User: What is the target, and where is its site?

Expert: It is an AntA/AntB antirepressor domain-containing protein from Bartonella, possibly just one domain. The site is mostly helical, combining the C-terminal stretch with a patch nearer the N-terminus. Every structure and effect on binding here is computed, not measured.

User: Here is the target: MNTHDTNEENEQYLISEDEVEDKTGYVQMVNAHALHKRLQLQKDFDTWFNDHVEKLGLKEGVHFVFTKKEGKRKKVCTKSEIDPDDTESHHLKIYAAKEILEAEPHRNQVVILKQILRFG

And the starting minibinder, of 71 residues: SIIEKIIDSFYAILEFLLDQAEEVNKALEKTKDGKKRKILQNRKKILKNEFDRNMKTLMKLEPIKRAIDAQ

In silico complex, binder last:
Amino acid sequence: MNTHDTNEENEQYLISEDEVEDKTGYVQMVNAHALHKRLQLQKDFDTWFNDHVEKLGLKEGVHFVFTKKEGKRKKVCTKSEIDPDDTESHHLKIYAAKEILEAEPHRNQVVILKQILRFG
Amino acid sequence: SIIEKIIDSFYAILEFLLDQAEEVNKALEKTKDGKKRKILQNRKKILKNEFDRNMKTLMKLEPIKRAIDAQ
């Protein structure tokens, strides 16, 4: 896929699967910051994300990973290595994003879930 | 309000596009012919592009509505 396609811009608030490099290769994941932004919630990201981790029993390395940007790639890292202002520092497995969306009682969440399932 | 109706119309368009994408996915499950599959895949790409375009507009309208409601 060409990153210089001028006809369409990939904006941070649009849900898309990101390619994340971990020790097993490349995995398609959902940017949790993009998901939060798309939901347009009043809760800040950290509160929202940690609430779901606690309530749904999400585990690092199983349901989500922390990431840092290395060149043009997103690579799994530890929580202490993330830049707190980095909007690409949290990535969810697709099924974990589905579980979070199913727990959200908003009209936008249903549309986002269907988008992930039908276009993803 | 007028902006609420416009936002509702975008949600209806998005839901329609999602329904069309689901029908394409169902057709792809039943279709083995490579030429027919390519036509269906291209249709899904067109639907995704239309979805993304309408979603971009909706995401611009929602903050505007919130700003109006806050007055």

Each round changes the incumbent, the best binder so far, which stays unless beaten. Is predicted binding better after Asp8Phe, or not?

Expert: Not; it's predicted to be worse. This trades an acid for an aromatic ring in the binder's first helix. Neither version docks convincingly, so contacts can't explain the decline.

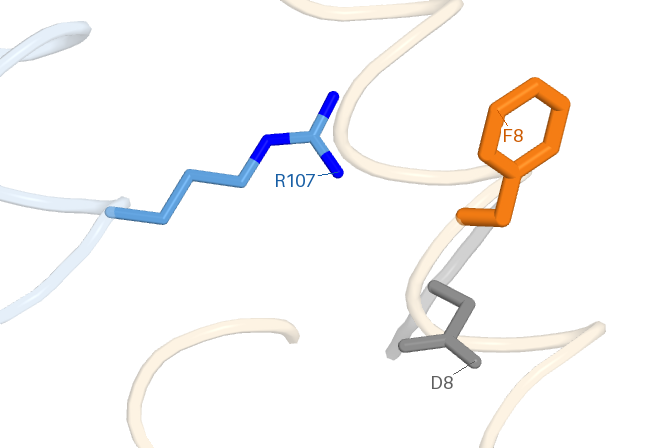
Asp8Phe near target Arg107, with the old side chain gray, the new one orange and target residues blue. Dashes in these pictures mark polar contacts in a single prediction; the text goes by what most predictions agree on, which may be fewer bonds.

User: Is the Phe51Tyr version modelled as a better binder than the incumbent?

Expert: Yes, it's predicted to be better, and becomes the incumbent. A credible pose appears, with Tyr51, in the second helix, lying against the target's Gln115 and Phe119 and hydrogen-bonding to Gln115 and the Val111 backbone. The added hydroxyl probably anchors the ring.

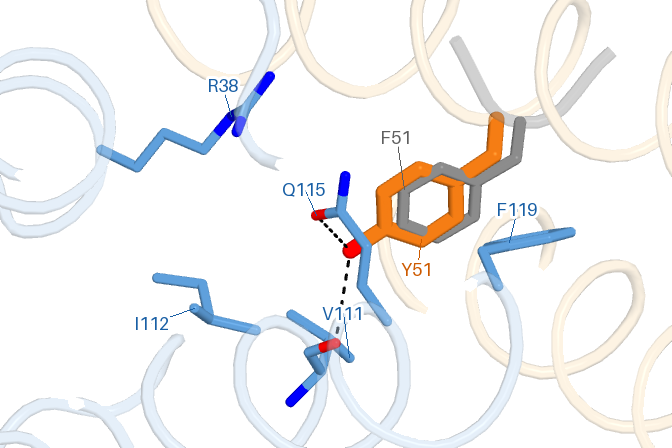
Phe51Tyr with target Val111, Gln115 and Phe119.

User: Is Leu17Arg/Lys44Leu/Arg66Lys predicted to bind less well?

Expert: Yes, far weaker binding is predicted, with no reliable pose. In the incumbent, Leu17 grazes the target's Phe119, Lys44 rests against it, and Arg66 hydrogen-bonds to the target's Gln40. No single change can be blamed.

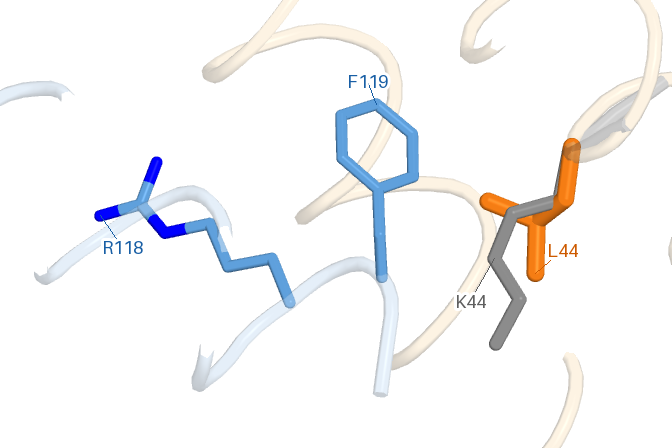
Lys44Leu overlaid on the earlier pose, with target Arg118 and Phe119.

User: Is Tyr11Trp expected to enhance or reduce affinity?

Expert: It's expected to reduce it sharply. Tyr11, in the first helix, sits against the target's Arg107, Asn108 and Val111. With tryptophan the docking becomes uncertain, perhaps because the larger ring doesn't fit.

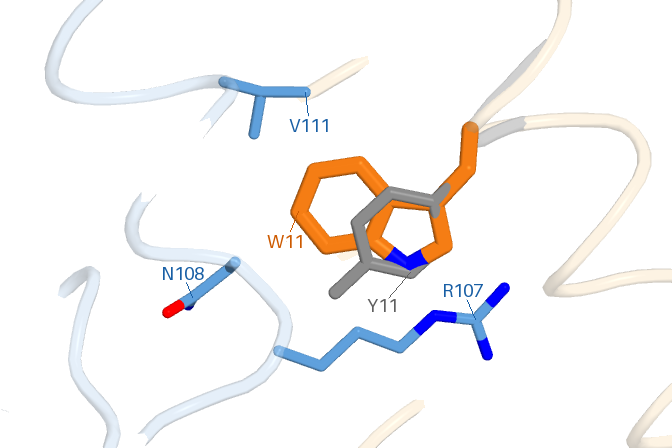
Tyr11Trp overlaid on the earlier pose, with target Arg107, Asn108 and Val111.

User: True or false: Lys44Glu is predicted to weaken the binder.

Expert: True, it's predicted to be much weaker, with no settled placement. Lysine's long chain lies against the target's Phe119. Glutamate is shorter and oppositely charged, which may suit that ring and the nearby C-terminus poorly.

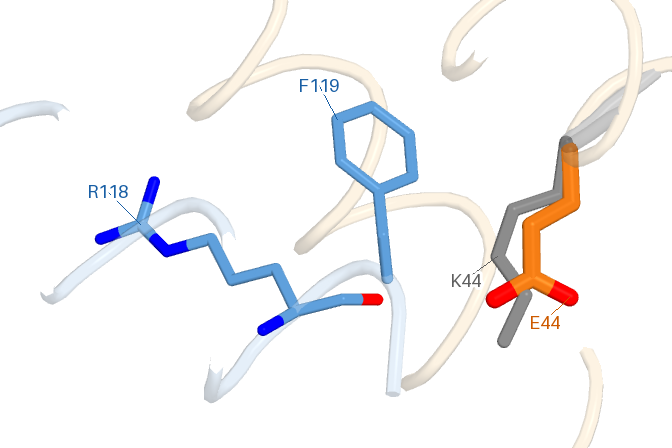
Lys44Glu overlaid on the earlier pose, with target Arg118 and Phe119.

User: If we introduce Glu15Lys, should we expect improvement?

Expert: No, expect a steep decline. Glu15, in the first helix, touches the target's Val111 and forms a salt bridge with its Lys114. Lysine would replace that attraction with repulsion, which may be why no dependable pose remains.

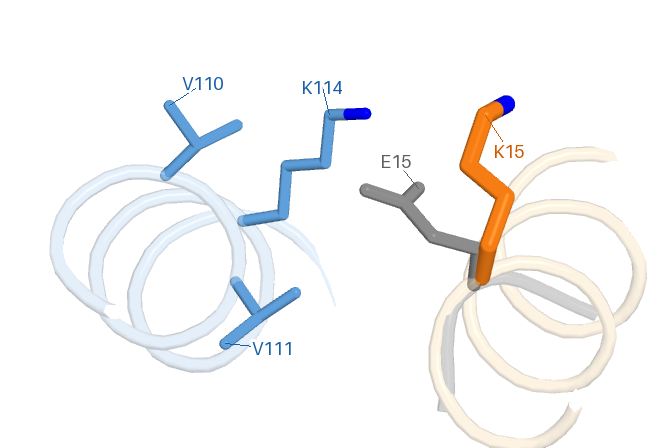
Glu15Lys overlaid on the earlier pose, with target Val111 and Lys114.

User: Does Met59Asp improve computed binding?

Expert: No, the prediction is worse, and the pose doubtful. Met59, in the second helix, leans on the target's Arg38, while its backbone hydrogen-bonds to Gln40. An acid beside arginine sounds attractive, but methionine's flexible, nonpolar reach seems to matter more.

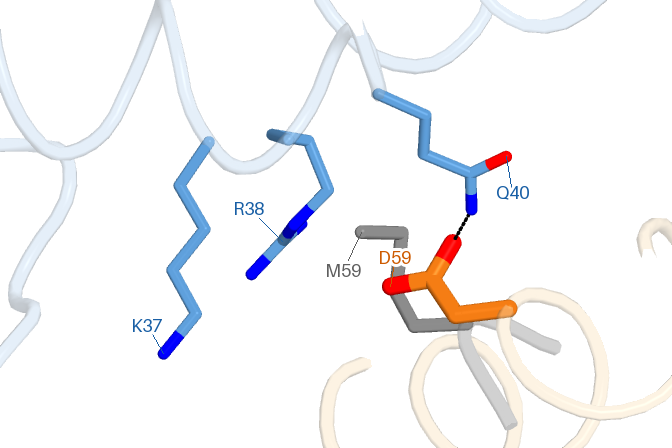
Met59Asp with target Lys37, Arg38 and Gln40.

User: Is the Ala21Ser/Glu22Asp/Leu47Met version better than the incumbent?

Expert: No, it's modelled as a far poorer binder that finds no clear position. Ala21 and Leu47 contact the target's Phe119, and Glu22 lies along its Arg118, forming a salt bridge. Added polarity or a shortened acid could hurt, but the three effects can't be separated.

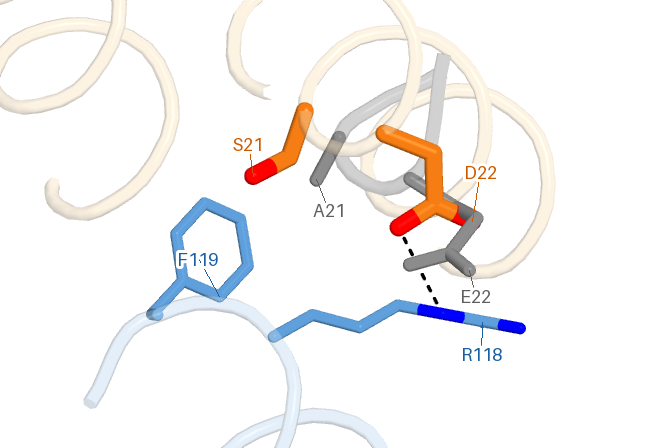
Ala21Ser/Glu22Asp with target Arg118 and Phe119.

User: Is weaker binding expected from Met55Thr?

Expert: Yes, weaker binding is expected, without a trustworthy pose. Met55 only brushes the target's Val111 and Ile112, so contacts explain little. Threonine's branching may disfavor the binder's second helix.

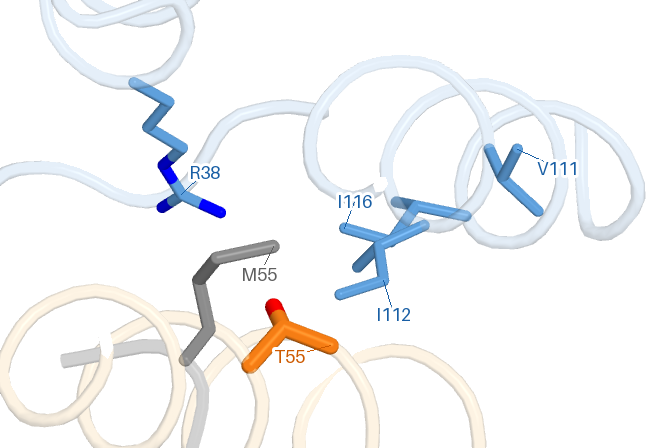
Met55Thr with target Val111 and Ile112.

User: Is Met59Tyr predicted to raise affinity or lower it?

Expert: It's expected to lower it, leaving the docking unresolved. A rigid ring apparently replaces methionine against the target's Arg38 no more successfully than a short acid, suggesting a need for flexible packing.

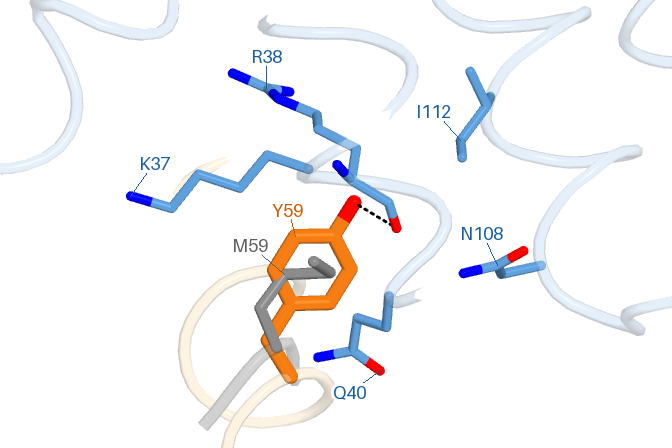
Met59Tyr with target Lys37, Arg38 and Gln40.

User: True or false: Ala21Ile is expected to make a weaker binder.

Expert: False, it's predicted to be far stronger, and is the new incumbent. From the first helix, alanine reaches only the target's Phe119, whereas isoleucine meets Arg118 too, plausibly filling spare room. The binder's Lys44 gains hydrogen bonds to the backbone of Arg118 and Gly120, and its Lys48 to that of Phe119, although Leu18 and Leu47 lose contact with that ring.

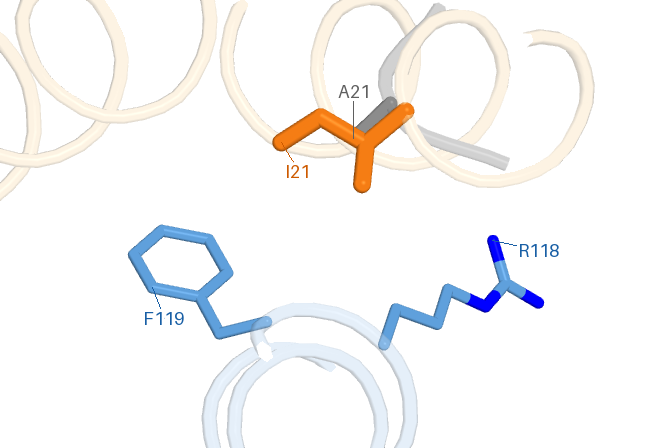
Ala21Ile with target Arg118 and Phe119.

User: With Lys60Tyr/Glu62Asn/Arg66Thr, should we expect the binder to improve?

Expert: Yes, a large improvement is expected, and all three carry forward. Asn62 keeps glutamate's hydrogen bond to the target's Gln40. Lys60's faint touch on the target's Glu9 and Arg66's bond to Gln40 disappear, and neither replacement makes a lasting contact.

In the first helix, Tyr11 leaves the target's Val111 and gains a hydrogen bond to Asn108, while Leu14 settles against Val111 and Glu15 against Lys114. The gain may come from this reseating, but no one change can take the credit.

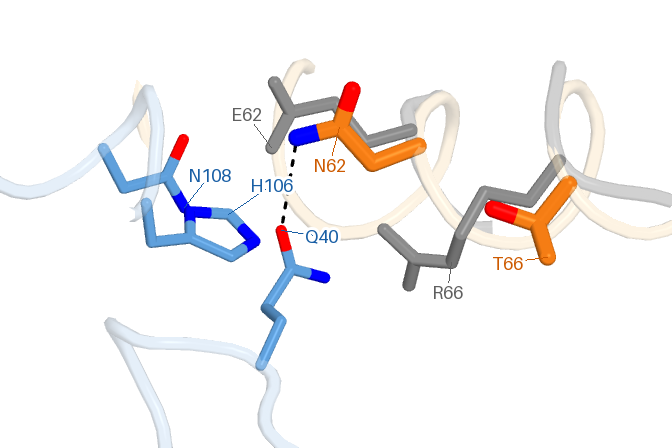
Glu62Asn/Arg66Thr with target Gln40, His106 and Asn108.

User: Is modelled binding better after Tyr51Leu?

Expert: No, it's predicted to be far worse, with no convincing pose. Leucine has no hydroxyl for the target's Gln115 and Val111 backbone, and no ring to lay against Phe119. Together with the earlier phenylalanine, this suggests that hydrophobicity alone isn't enough.

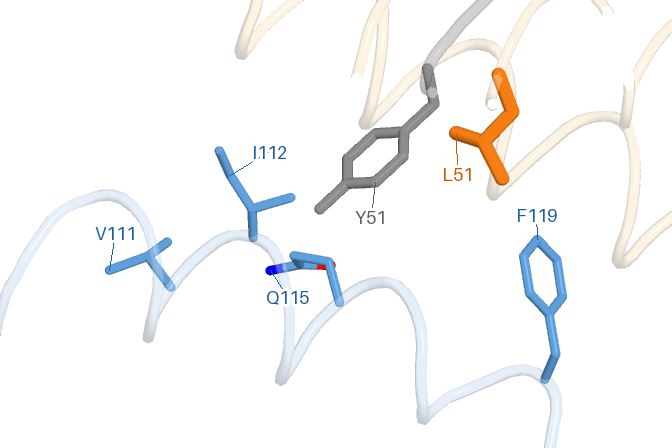
Tyr51Leu with target Val111, Gln115 and Phe119.

User: Does the Leu14Ile version beat the incumbent?

Expert: No, it's computed to be much poorer, and can't be placed reliably. Leu14 nestles against the target's Val111. Isoleucine is the same size but branches nearer the backbone, so shape is the likely issue.

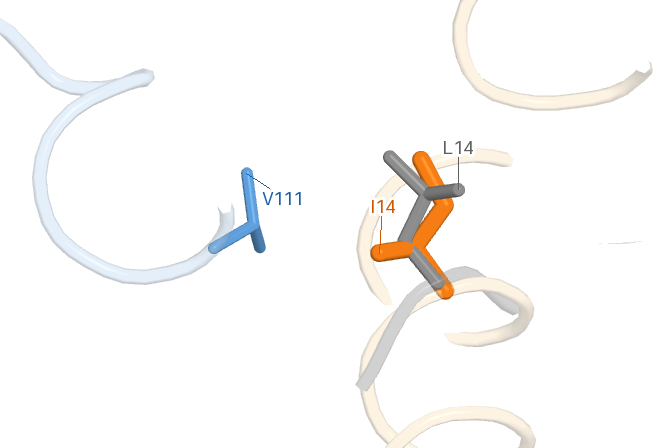
Leu14Ile overlaid on the earlier pose, with target Val111.

User: Would Glu15Ile be expected to bind less well?

Expert: Yes, much weaker binding is predicted, and the pose is uncertain. Glu15 touches the target's Val111 and Lys114 and pairs with the latter's charge. Isoleucine offers packing but no salt bridge, so, as with lysine, the missing acid probably matters.

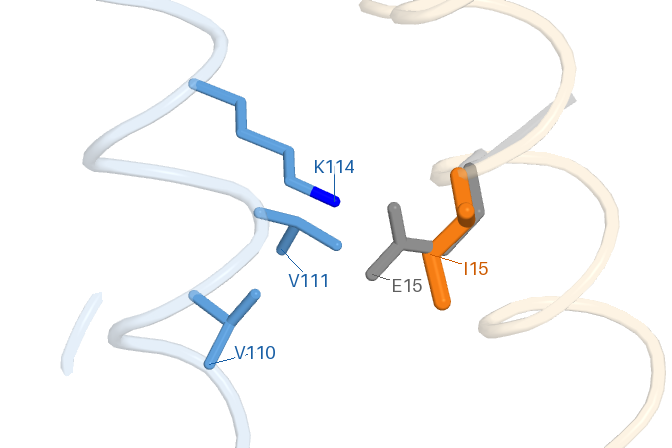
Glu15Ile overlaid on the earlier pose, with target Val111 and Lys114.

User: Is Leu58Gln expected to enhance affinity or reduce it?

Expert: It's expected to reduce it greatly, with no secure docking. Leu58 only skims the target's Gln40 and Asn108, which hardly explains the loss. It may help hold the binder's helices together.

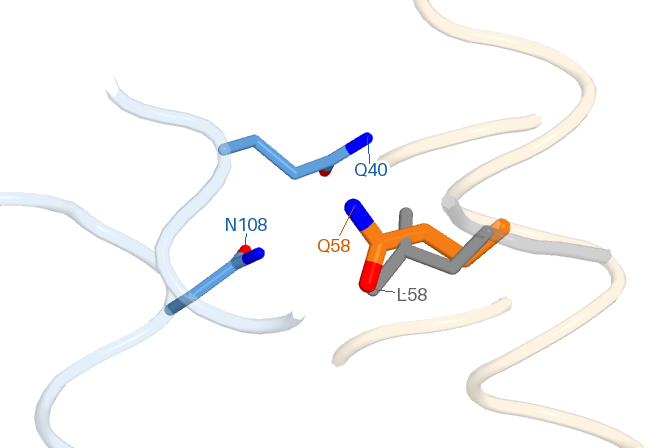
Leu58Gln overlaid on the earlier pose, with target Gln40 and Asn108.

User: True or false: Asp8Thr/Tyr11Arg/Ile21Thr weakens computed binding.

Expert: True, it's predicted to be far weaker, without a credible pose. The changes remove Asp8's salt bridge to the target's Arg107, Tyr11's ring against Arg107 and hydrogen bond to Asn108, and some of Ile21's nonpolar bulk against Arg118 and Phe119. Their separate costs are unknown.

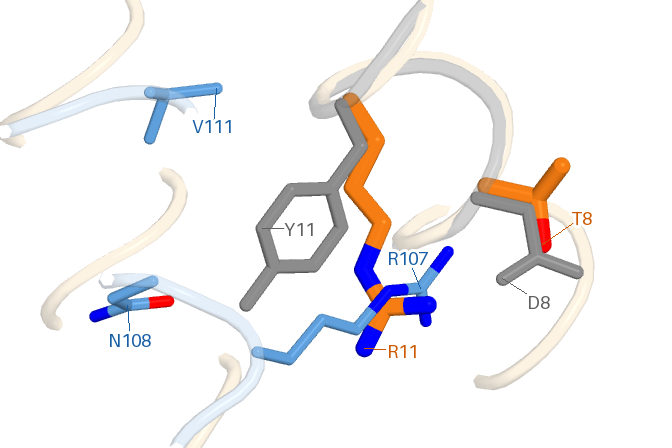
Asp8Thr/Tyr11Arg overlaid on the earlier pose, with target Arg107, Asn108 and Val111.

User: Which design is best overall?

Expert: The one carrying Ala21Ile/Phe51Tyr/Lys60Tyr/Glu62Asn/Arg66Thr, which has a confidently modelled interface and is predicted to bind far better than the start.

Its sequence is: SIIEKIIDSFYAILEFLLDQIEEVNKALEKTKDGKKRKILQNRKKILKNEYDRNMKTLMYLNPIKTAIDAQ

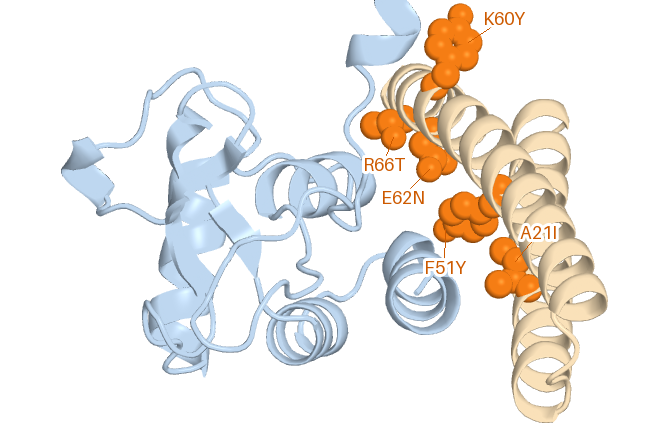
The final complex, with the target pale blue, the binder pale orange and side chains that differ from the start as orange spheres.

User: What does this target want from a binder?

Expert: The predictions favor a first helix with acids facing the target's positive charges: Asp8 for Arg107, Glu15 for Lys114 and Asp19 for Arg118, though only Glu15 is probed alone in a well-placed binder. Between them, they favor close-fitting side chains: Tyr11 against Arg107 and Asn108, Leu14 and Leu18 against Val111, and Ile21 against Arg118 and Phe119.

On the binder's second helix, they favor Tyr51, with a ring for the target's Phe119 and a hydroxyl for Gln115 and the Val111 backbone. Lys44 and Lys48 supply long hydrogen-bond donors for the target's C-terminal backbone, Met59 a flexible chain for Lys37, Arg38 and Gln40, and Asn62 a polar partner for Gln40.

They disfavor losing the acid at binder position 15, reversing the charge at 44, enlarging the ring at 11, dropping the hydroxyl at 51, branching near the backbone at 14, and putting aspartate or tyrosine at 59. Even the lightly touching Met55 and Leu58 are predicted to tolerate polar replacements poorly.